A tyrosine projecting from a helix, with polar and basic side chains for neighbours, marked one end of the binding site on SarZ, an HTH-type transcriptional regulator from Peptostreptococcus. The binder was a 91-residue minibinder that laid two helices across this site. All structures and binding outcomes here were predictions from modelling, and none was measured.

Target sequence: MKNQDKNLYYAISRTINMIQRDAEKIFSKYDLTRGQFSIMEVLHKNGESSIGNVQETILMTGGNIPVIVNNLIKKGLLVRKQDEADRRRYLLSLTDAGNNLISKVIPEHDALIKEFFSSVGSNEKNTLINIFNDLSAK

Starting binder: QLSPAARKELRDMQEFLPEMGERVEELYQRYVAAKAAEAAAEASGDSSEAAAASEEADVLYLDLQEMIAEYQEDKEQQAQEFEYILEEEAQ

Predicted structure:
């Protein structure tokens, strides 16, 4: 190995790509794009949030978040309403249909992630999590 | 000349991009069908069916735009990873 830092970078990238390949089959089953799933998952976990908060929470790059939000609204999966505390700001939340859909998708996605990492020990997972959290805190 | 590990990695990458391309094409065919349904409903004077088909076409078009962008991003990333694999095998 001639460049350990680059090899590490591409090992991470390949790992993410393998997970995303299988996740795409789940998203396709539910007529969702990767970006649509990501936004809905954040709103399911955190509840009503501004577009800015969603942008800060999304860990993956790609996609135009305002465009994806508008698409989800058109699908009847999200609503946008004025923030009563700051009427210049809008808040996003899942509709009943959005909550019903994402509640089906998340367990399948969680099972995929669990199976993918099933061969990695708990101590090893904790070590990796700590390393990546430290790197991303800069 | 590629190692077994590098060959597997290339195969996995190639399988992912065709699946994304197939989904883009599937969405396109559904969009075309929705536009055809809209036109047929308009021709028959059924404004309620025409509006429903138009709404479906709009959603499919937006999903198609998102999927095309995702496909292009993944394709560019795969090209970069492919070049890295070739550089490592050459050393």

The binder's first helix ran past target R14, R21, E24 and D31. Its second stretched from target K74 and K75, over T33 to Q36, to that tyrosine, Y10. Each variant was built on the baseline, meaning the best design up to that point, and compared with it.

## Variant 1: E81Y+Y84L

With E81Y+Y84L in place, the binder was predicted to underperform the baseline. Binder E81 had hydrogen-bonded to target S13 and N17, whereas tyrosine only rested against Y10 and R14. Leucine at 84 kept contact with target Y10 but gave up K6 and the hydrogen bonds to N7. Either swap could have been responsible.

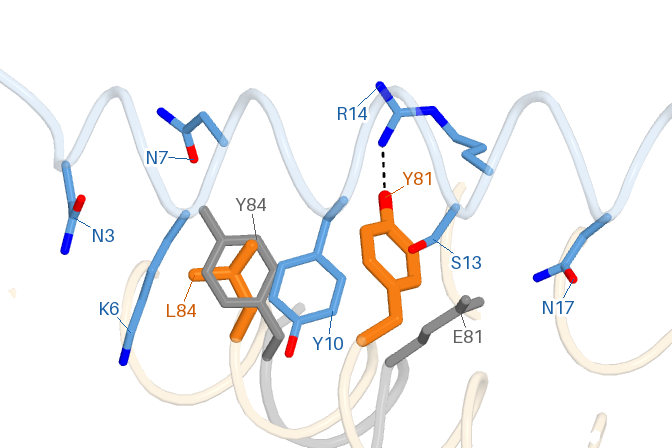
E81Y+Y84L, with old side chains in gray, new ones in orange, and target residues including N7, Y10, S13 and N17 in blue. The close-ups each come from a single predicted structure, whose polar contacts are dashed; only those that persist from model to model count as bonds in the text.

## Variant 2: E66F+E81L

The predicted effect of E66F+E81L was a large drop in target engagement, and the binder could not be placed reliably. Binder E66 had hydrogen-bonded to target T33, Q36 and N71. A phenyl ring cannot make those bonds, which suggested a cause, although position 81 had changed too.

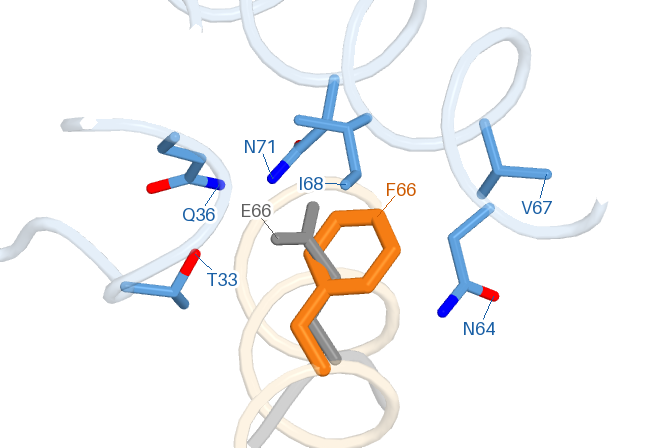
E66F among target T33, Q36, I68 and N71.

## Variant 3: Y84F

With Y84F, affinity was expected to stay put, and the swap was not kept. Removing the hydroxyl cost the hydrogen bonds to target N7, while the ring still lay against K6, N7 and Y10. The ring therefore seemed to matter more than its polar tip.

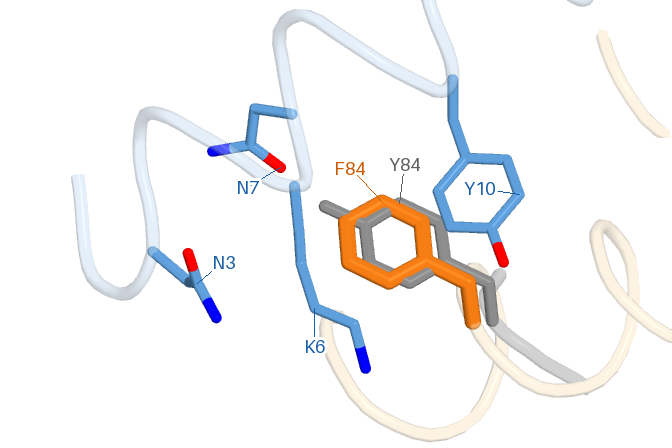
Y84F beside target K6, N7 and Y10.

## Variant 4: E81L

Once the binder acquired E81L, the modelled complex was more stable, and this became the baseline. Leucine traded the hydrogen bonds to target S13 and N17 for packing against Y10, S13, R14 and N17, while binder Y84 lost touch with target K6. Polar residues also offer carbon surface, and covering it without burying a charge probably helped. The result also pointed to E66F as the trouble in variant 2.

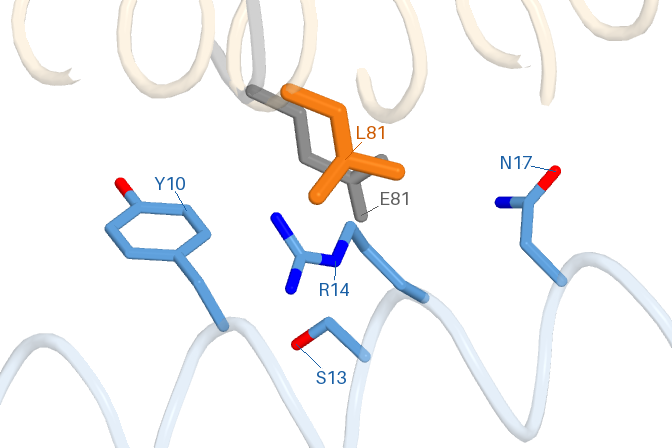
E81L facing target Y10, S13, R14 and N17.

## Variant 5: R23Q+E73W

The R23Q+E73W variant was predicted to bind far less tightly than the baseline, with no dependable placement on the target. Binder R23 had formed a salt bridge with target E24, touched S28 and hydrogen-bonded to the L32 backbone. Binder E73 had paired with target R34. Both charges went at once, so their contributions could not be separated.

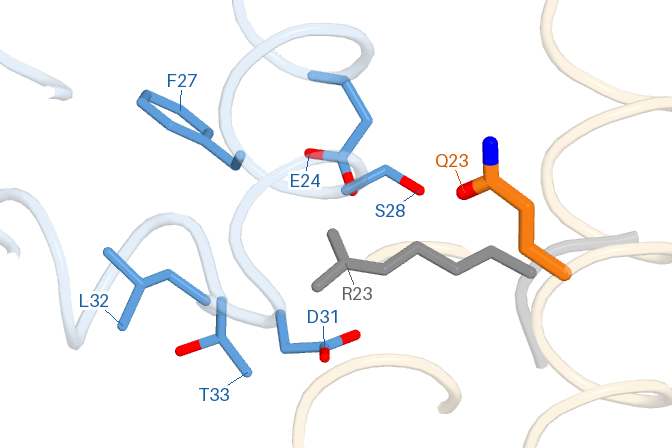
R23Q, overlaid on the earlier design's pose, near target E24, S28 and L32.

## Variant 6: E19F+V59I

For E19F+V59I, expected binding was stronger than the baseline's, and both swaps were carried forward. Binder E19 had only grazed target K25, but phenylalanine lay against E24 and K25, plausibly using their aliphatic stems. Isoleucine at 59 met target K74 and K75 as valine had, with an extra carbon. Either or both could have supplied the gain.

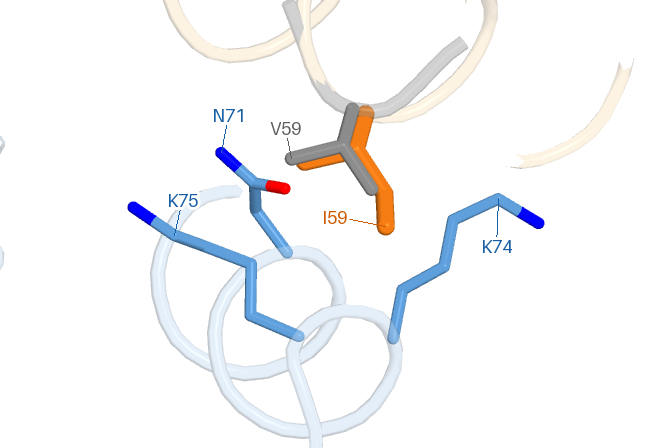
V59I near target N71, K74 and K75.

## Variant 7: Y84F

With Y84F placed on this newer baseline, the binder matched it in predicted binding. The hydrogen bond to target N7 disappeared and the contact with Y10 remained, again suggesting a dispensable hydroxyl. The baseline kept its tyrosine.

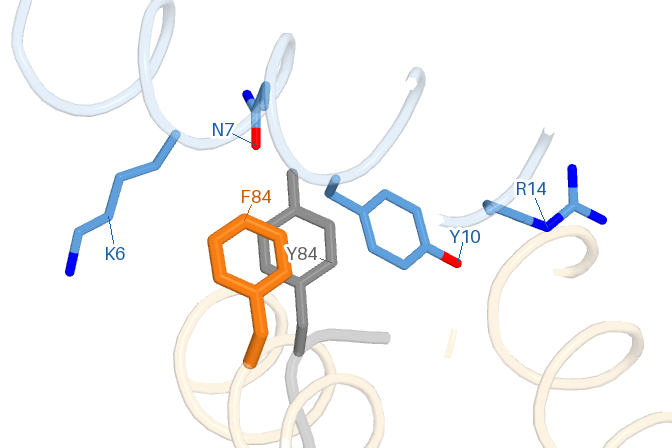
Y84F with target K6, N7, Y10 and R14.

## Variant 8: G21A+Y84F

The computed effect of G21A+Y84F was improved engagement, and the pair joined the baseline. Binder F84 gave up the bond to target N7 but reached R14 as well as Y10, and binder E88 gained a salt bridge to target R14. Neither glycine nor alanine at 21 made lasting contact with the target. Since Y84F alone had been neutral, G21A appeared to make the difference, perhaps by steadying the first helix, either independently or together with F84.

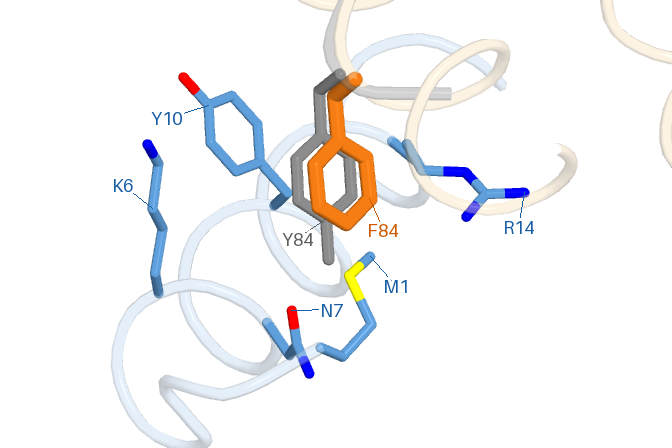
Y84F alongside target N7, Y10 and R14.

## Variant 9: E70K+F84L

With E70K+F84L, affinity was expected to decrease. Binder E70 sat near the like charge of target E24, but it also hydrogen-bonded to the backbone of R34 and G35. Lysine lost those bonds and hardly reached target E24, while leucine at 84 kept target Y10 and lost R14. The binder shifted, breaking the salt bridge from its R23 to target E24. The backbone bonds may have outweighed the nearby repulsion, though the second swap clouded that inference.

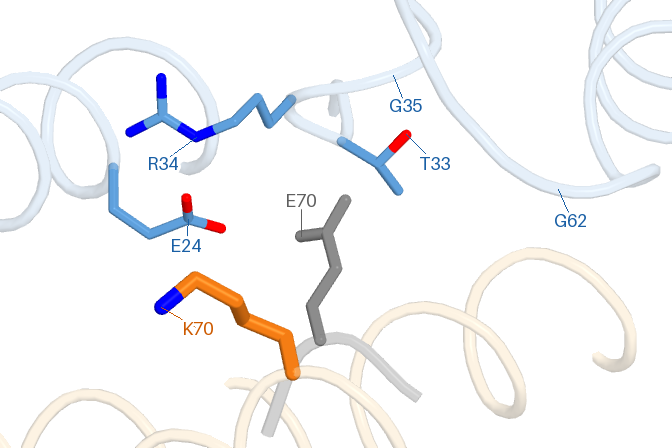
E70K near target E24, T33, R34 and G35.

## Variant 10: E73Q

When the binder acquired E73Q, the modelled complex was about as stable as before, and the baseline stood. A salt bridge to target R34 gave way to faint contact with R34 and T61. That bridge seemed to add little, possibly because binder D74 also lay near the same arginine.

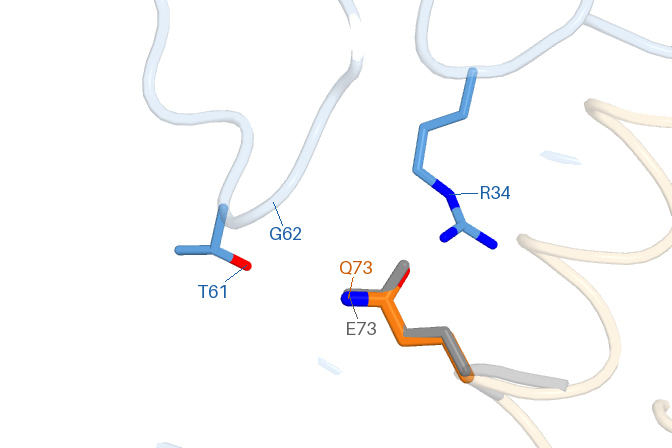
E73Q beside target R34, T61 and G62.

## Variant 11: F16L

Taken alone, F16L was predicted to bind less tightly than the baseline. Leucine touched the same target residues, R21 and E24, but binder M20 lost its contact with target E24 amid other rearrangements. The broad ring probably covered these long side chains better than leucine could.

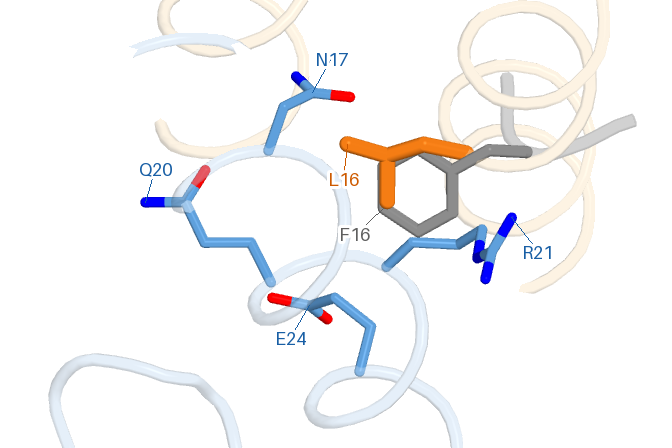
F16L facing target N17, Q20, R21 and E24.

## Variant 12: E22K+Q77N+L81Q

For E22K+Q77N+L81Q, binding was expected to be stronger, and all three swaps entered the baseline. Binder position 22 stayed off the interface, and the shorter amide at 77 kept its hydrogen bond to target N17. Glutamine at 81 packed less widely than leucine but hydrogen-bonded to target S13 without carrying a charge. Binder F84 also gained target Y9 and S13, and binder E9 moved its salt bridge from target R14 to R21. No single swap could be credited.

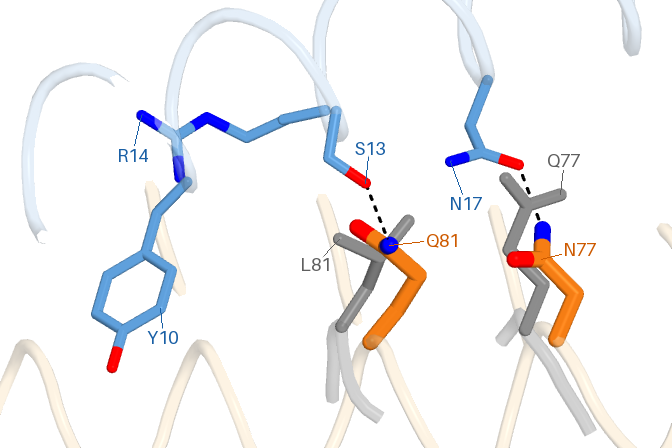
Q77N+L81Q opposite target Y10, S13, R14 and N17.

## Variant 13: D46T+S47P

With D46T+S47P in place, the binder was predicted to match the baseline, and neither swap was kept. These positions lay where the loop entered the second helix, and had no sustained target contact before or after.

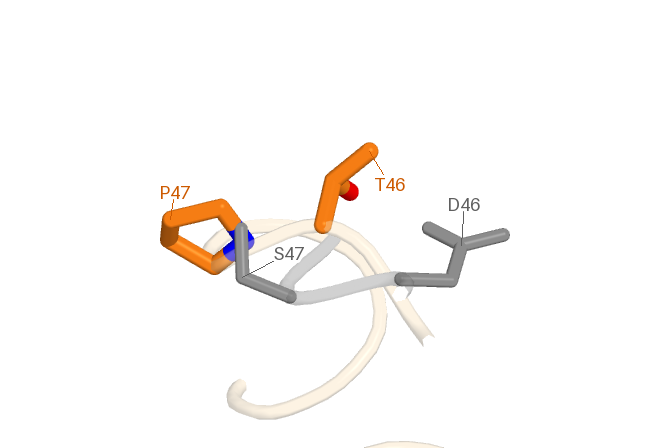
D46T+S47P, with no target residue close enough to draw.

## Variant 14: E55K

E55K left computed engagement comparable to the baseline's and was not adopted. Glutamate and lysine each just brushed target K74, and binder Q91 picked up a contact with target K2. Position 55 was probably too peripheral for its charge to count.

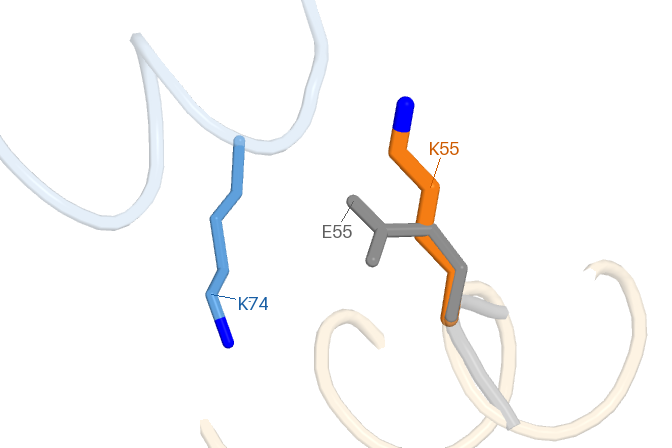
E55K near target K74.

## Variant 15: E9V+R30N

With E9V+R30N, affinity was expected to fall sharply. Binder E9 had leaned on target R14 and paired with R21, whereas valine scarcely reached R14. Asparagine at 30 lost the salt bridge to target D31. Binder D12 took up a bridge to target R21, apparently without making up for these losses, and neither swap was isolated.

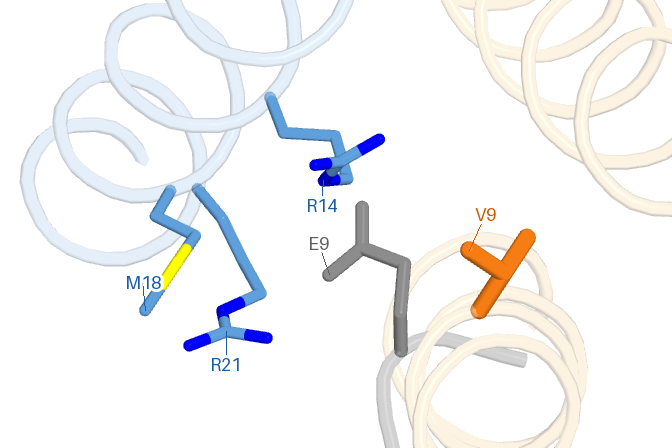
E9V beside target R14, M18 and R21.

## Variant 16: D12Y+I59V+E88F

After the binder acquired D12Y+I59V+E88F, the modelled complex was less stable. Tyrosine at 12 added packing on target R21 and a hydrogen bond to D22, and valine at 59 still met target K74 and K75. Phenylalanine at 88 touched target N7 and Y10 but forfeited the salt bridge to R14, while binder Q81 and F84 lost target S13. Those losses may have outweighed the new aromatic contacts, though any of the swaps could have contributed.

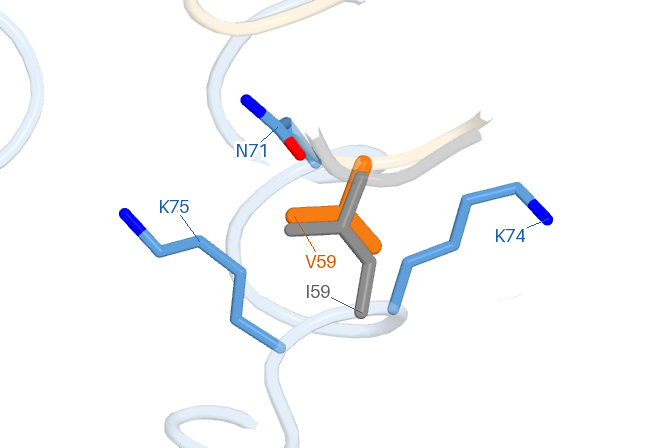
I59V near target N71, K74 and K75.

## Variant 17: E56Q

Taken alone, E56Q was predicted to bind about as tightly as the baseline, which was retained. Neither side chain at this second-helix position engaged the target steadily, so removing the charge presumably changed little.

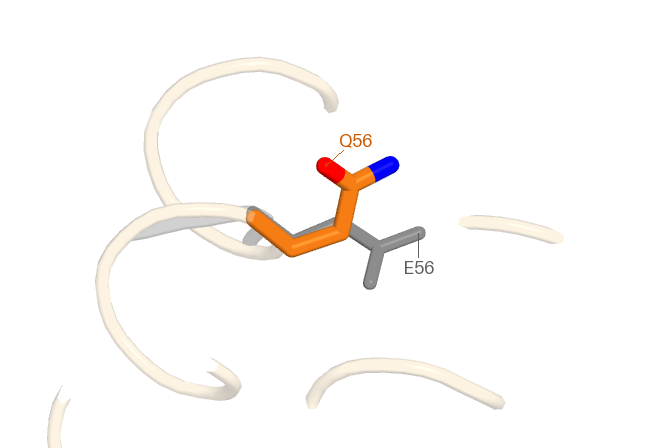
E56Q, with no target residue near enough to show.

## Variant 18: M20Q

For M20Q, expected binding was on par with the baseline's, and methionine stayed. Glutamine kept the packing against target E24 and added a hydrogen bond to it, but binder F19 lost its contact with that residue. The gain and loss may have cancelled.

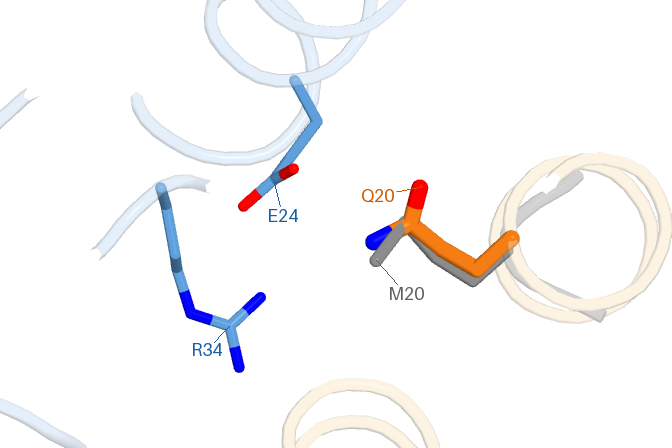
M20Q with target E24 and R34.

## The final design

The best design was variant 12, predicted to bind far better than the start. It carried E19F+G21A+E22K+V59I+Q77N+E81Q+Y84F.

Final binder: QLSPAARKELRDMQEFLPFMAKRVEELYQRYVAAKAAEAAAEASGDSSEAAAASEEADILYLDLQEMIAEYQEDKENQAQQFEFILEEEAQ

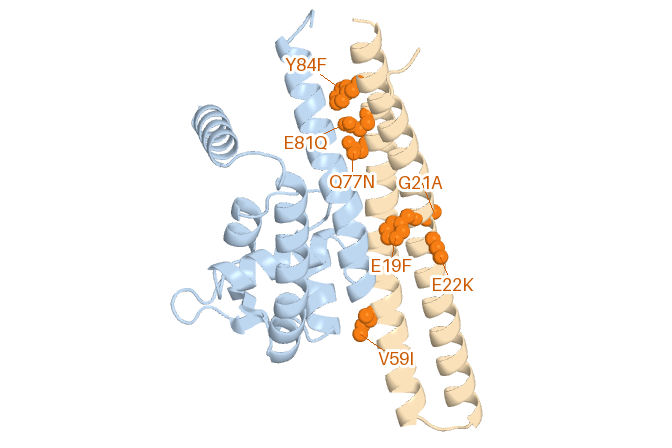
The final complex, with the target in pale blue, the binder in pale orange and side chains that differ from the start as orange spheres.

## What SarZ wanted from a binder

In the middle of the site, the predictions favored glutamates at binder 66 and 70, the first bonding to target T33, Q36 and N71 and the second to the backbone of target R34 and G35. Along the first helix they favored keeping binder E9, R23 and R30 opposite target R21, E24 and D31. All five were changed only in paired swaps, so their individual weights remained uncertain.

For packing, the predictions preferred phenylalanine to leucine at binder 16, and favored F19 together with I59 against the target's long charged side chains. Near target Y10, they favored an aromatic ring at binder 84, with or without a hydroxyl, and leucine or, alongside K22 and N77, glutamine at binder 81. An acid at binder 88 for target R14 and a helix-friendly alanine at binder 21 also appeared useful.

Swaps at binder 20, 46, 47, 55, 56 and 73 made little computed difference. The changes to avoid, by these predictions, were shrinking interface rings to leucine, reversing the charge at binder 70, and replacing well-connected charged residues with hydrophobic ones.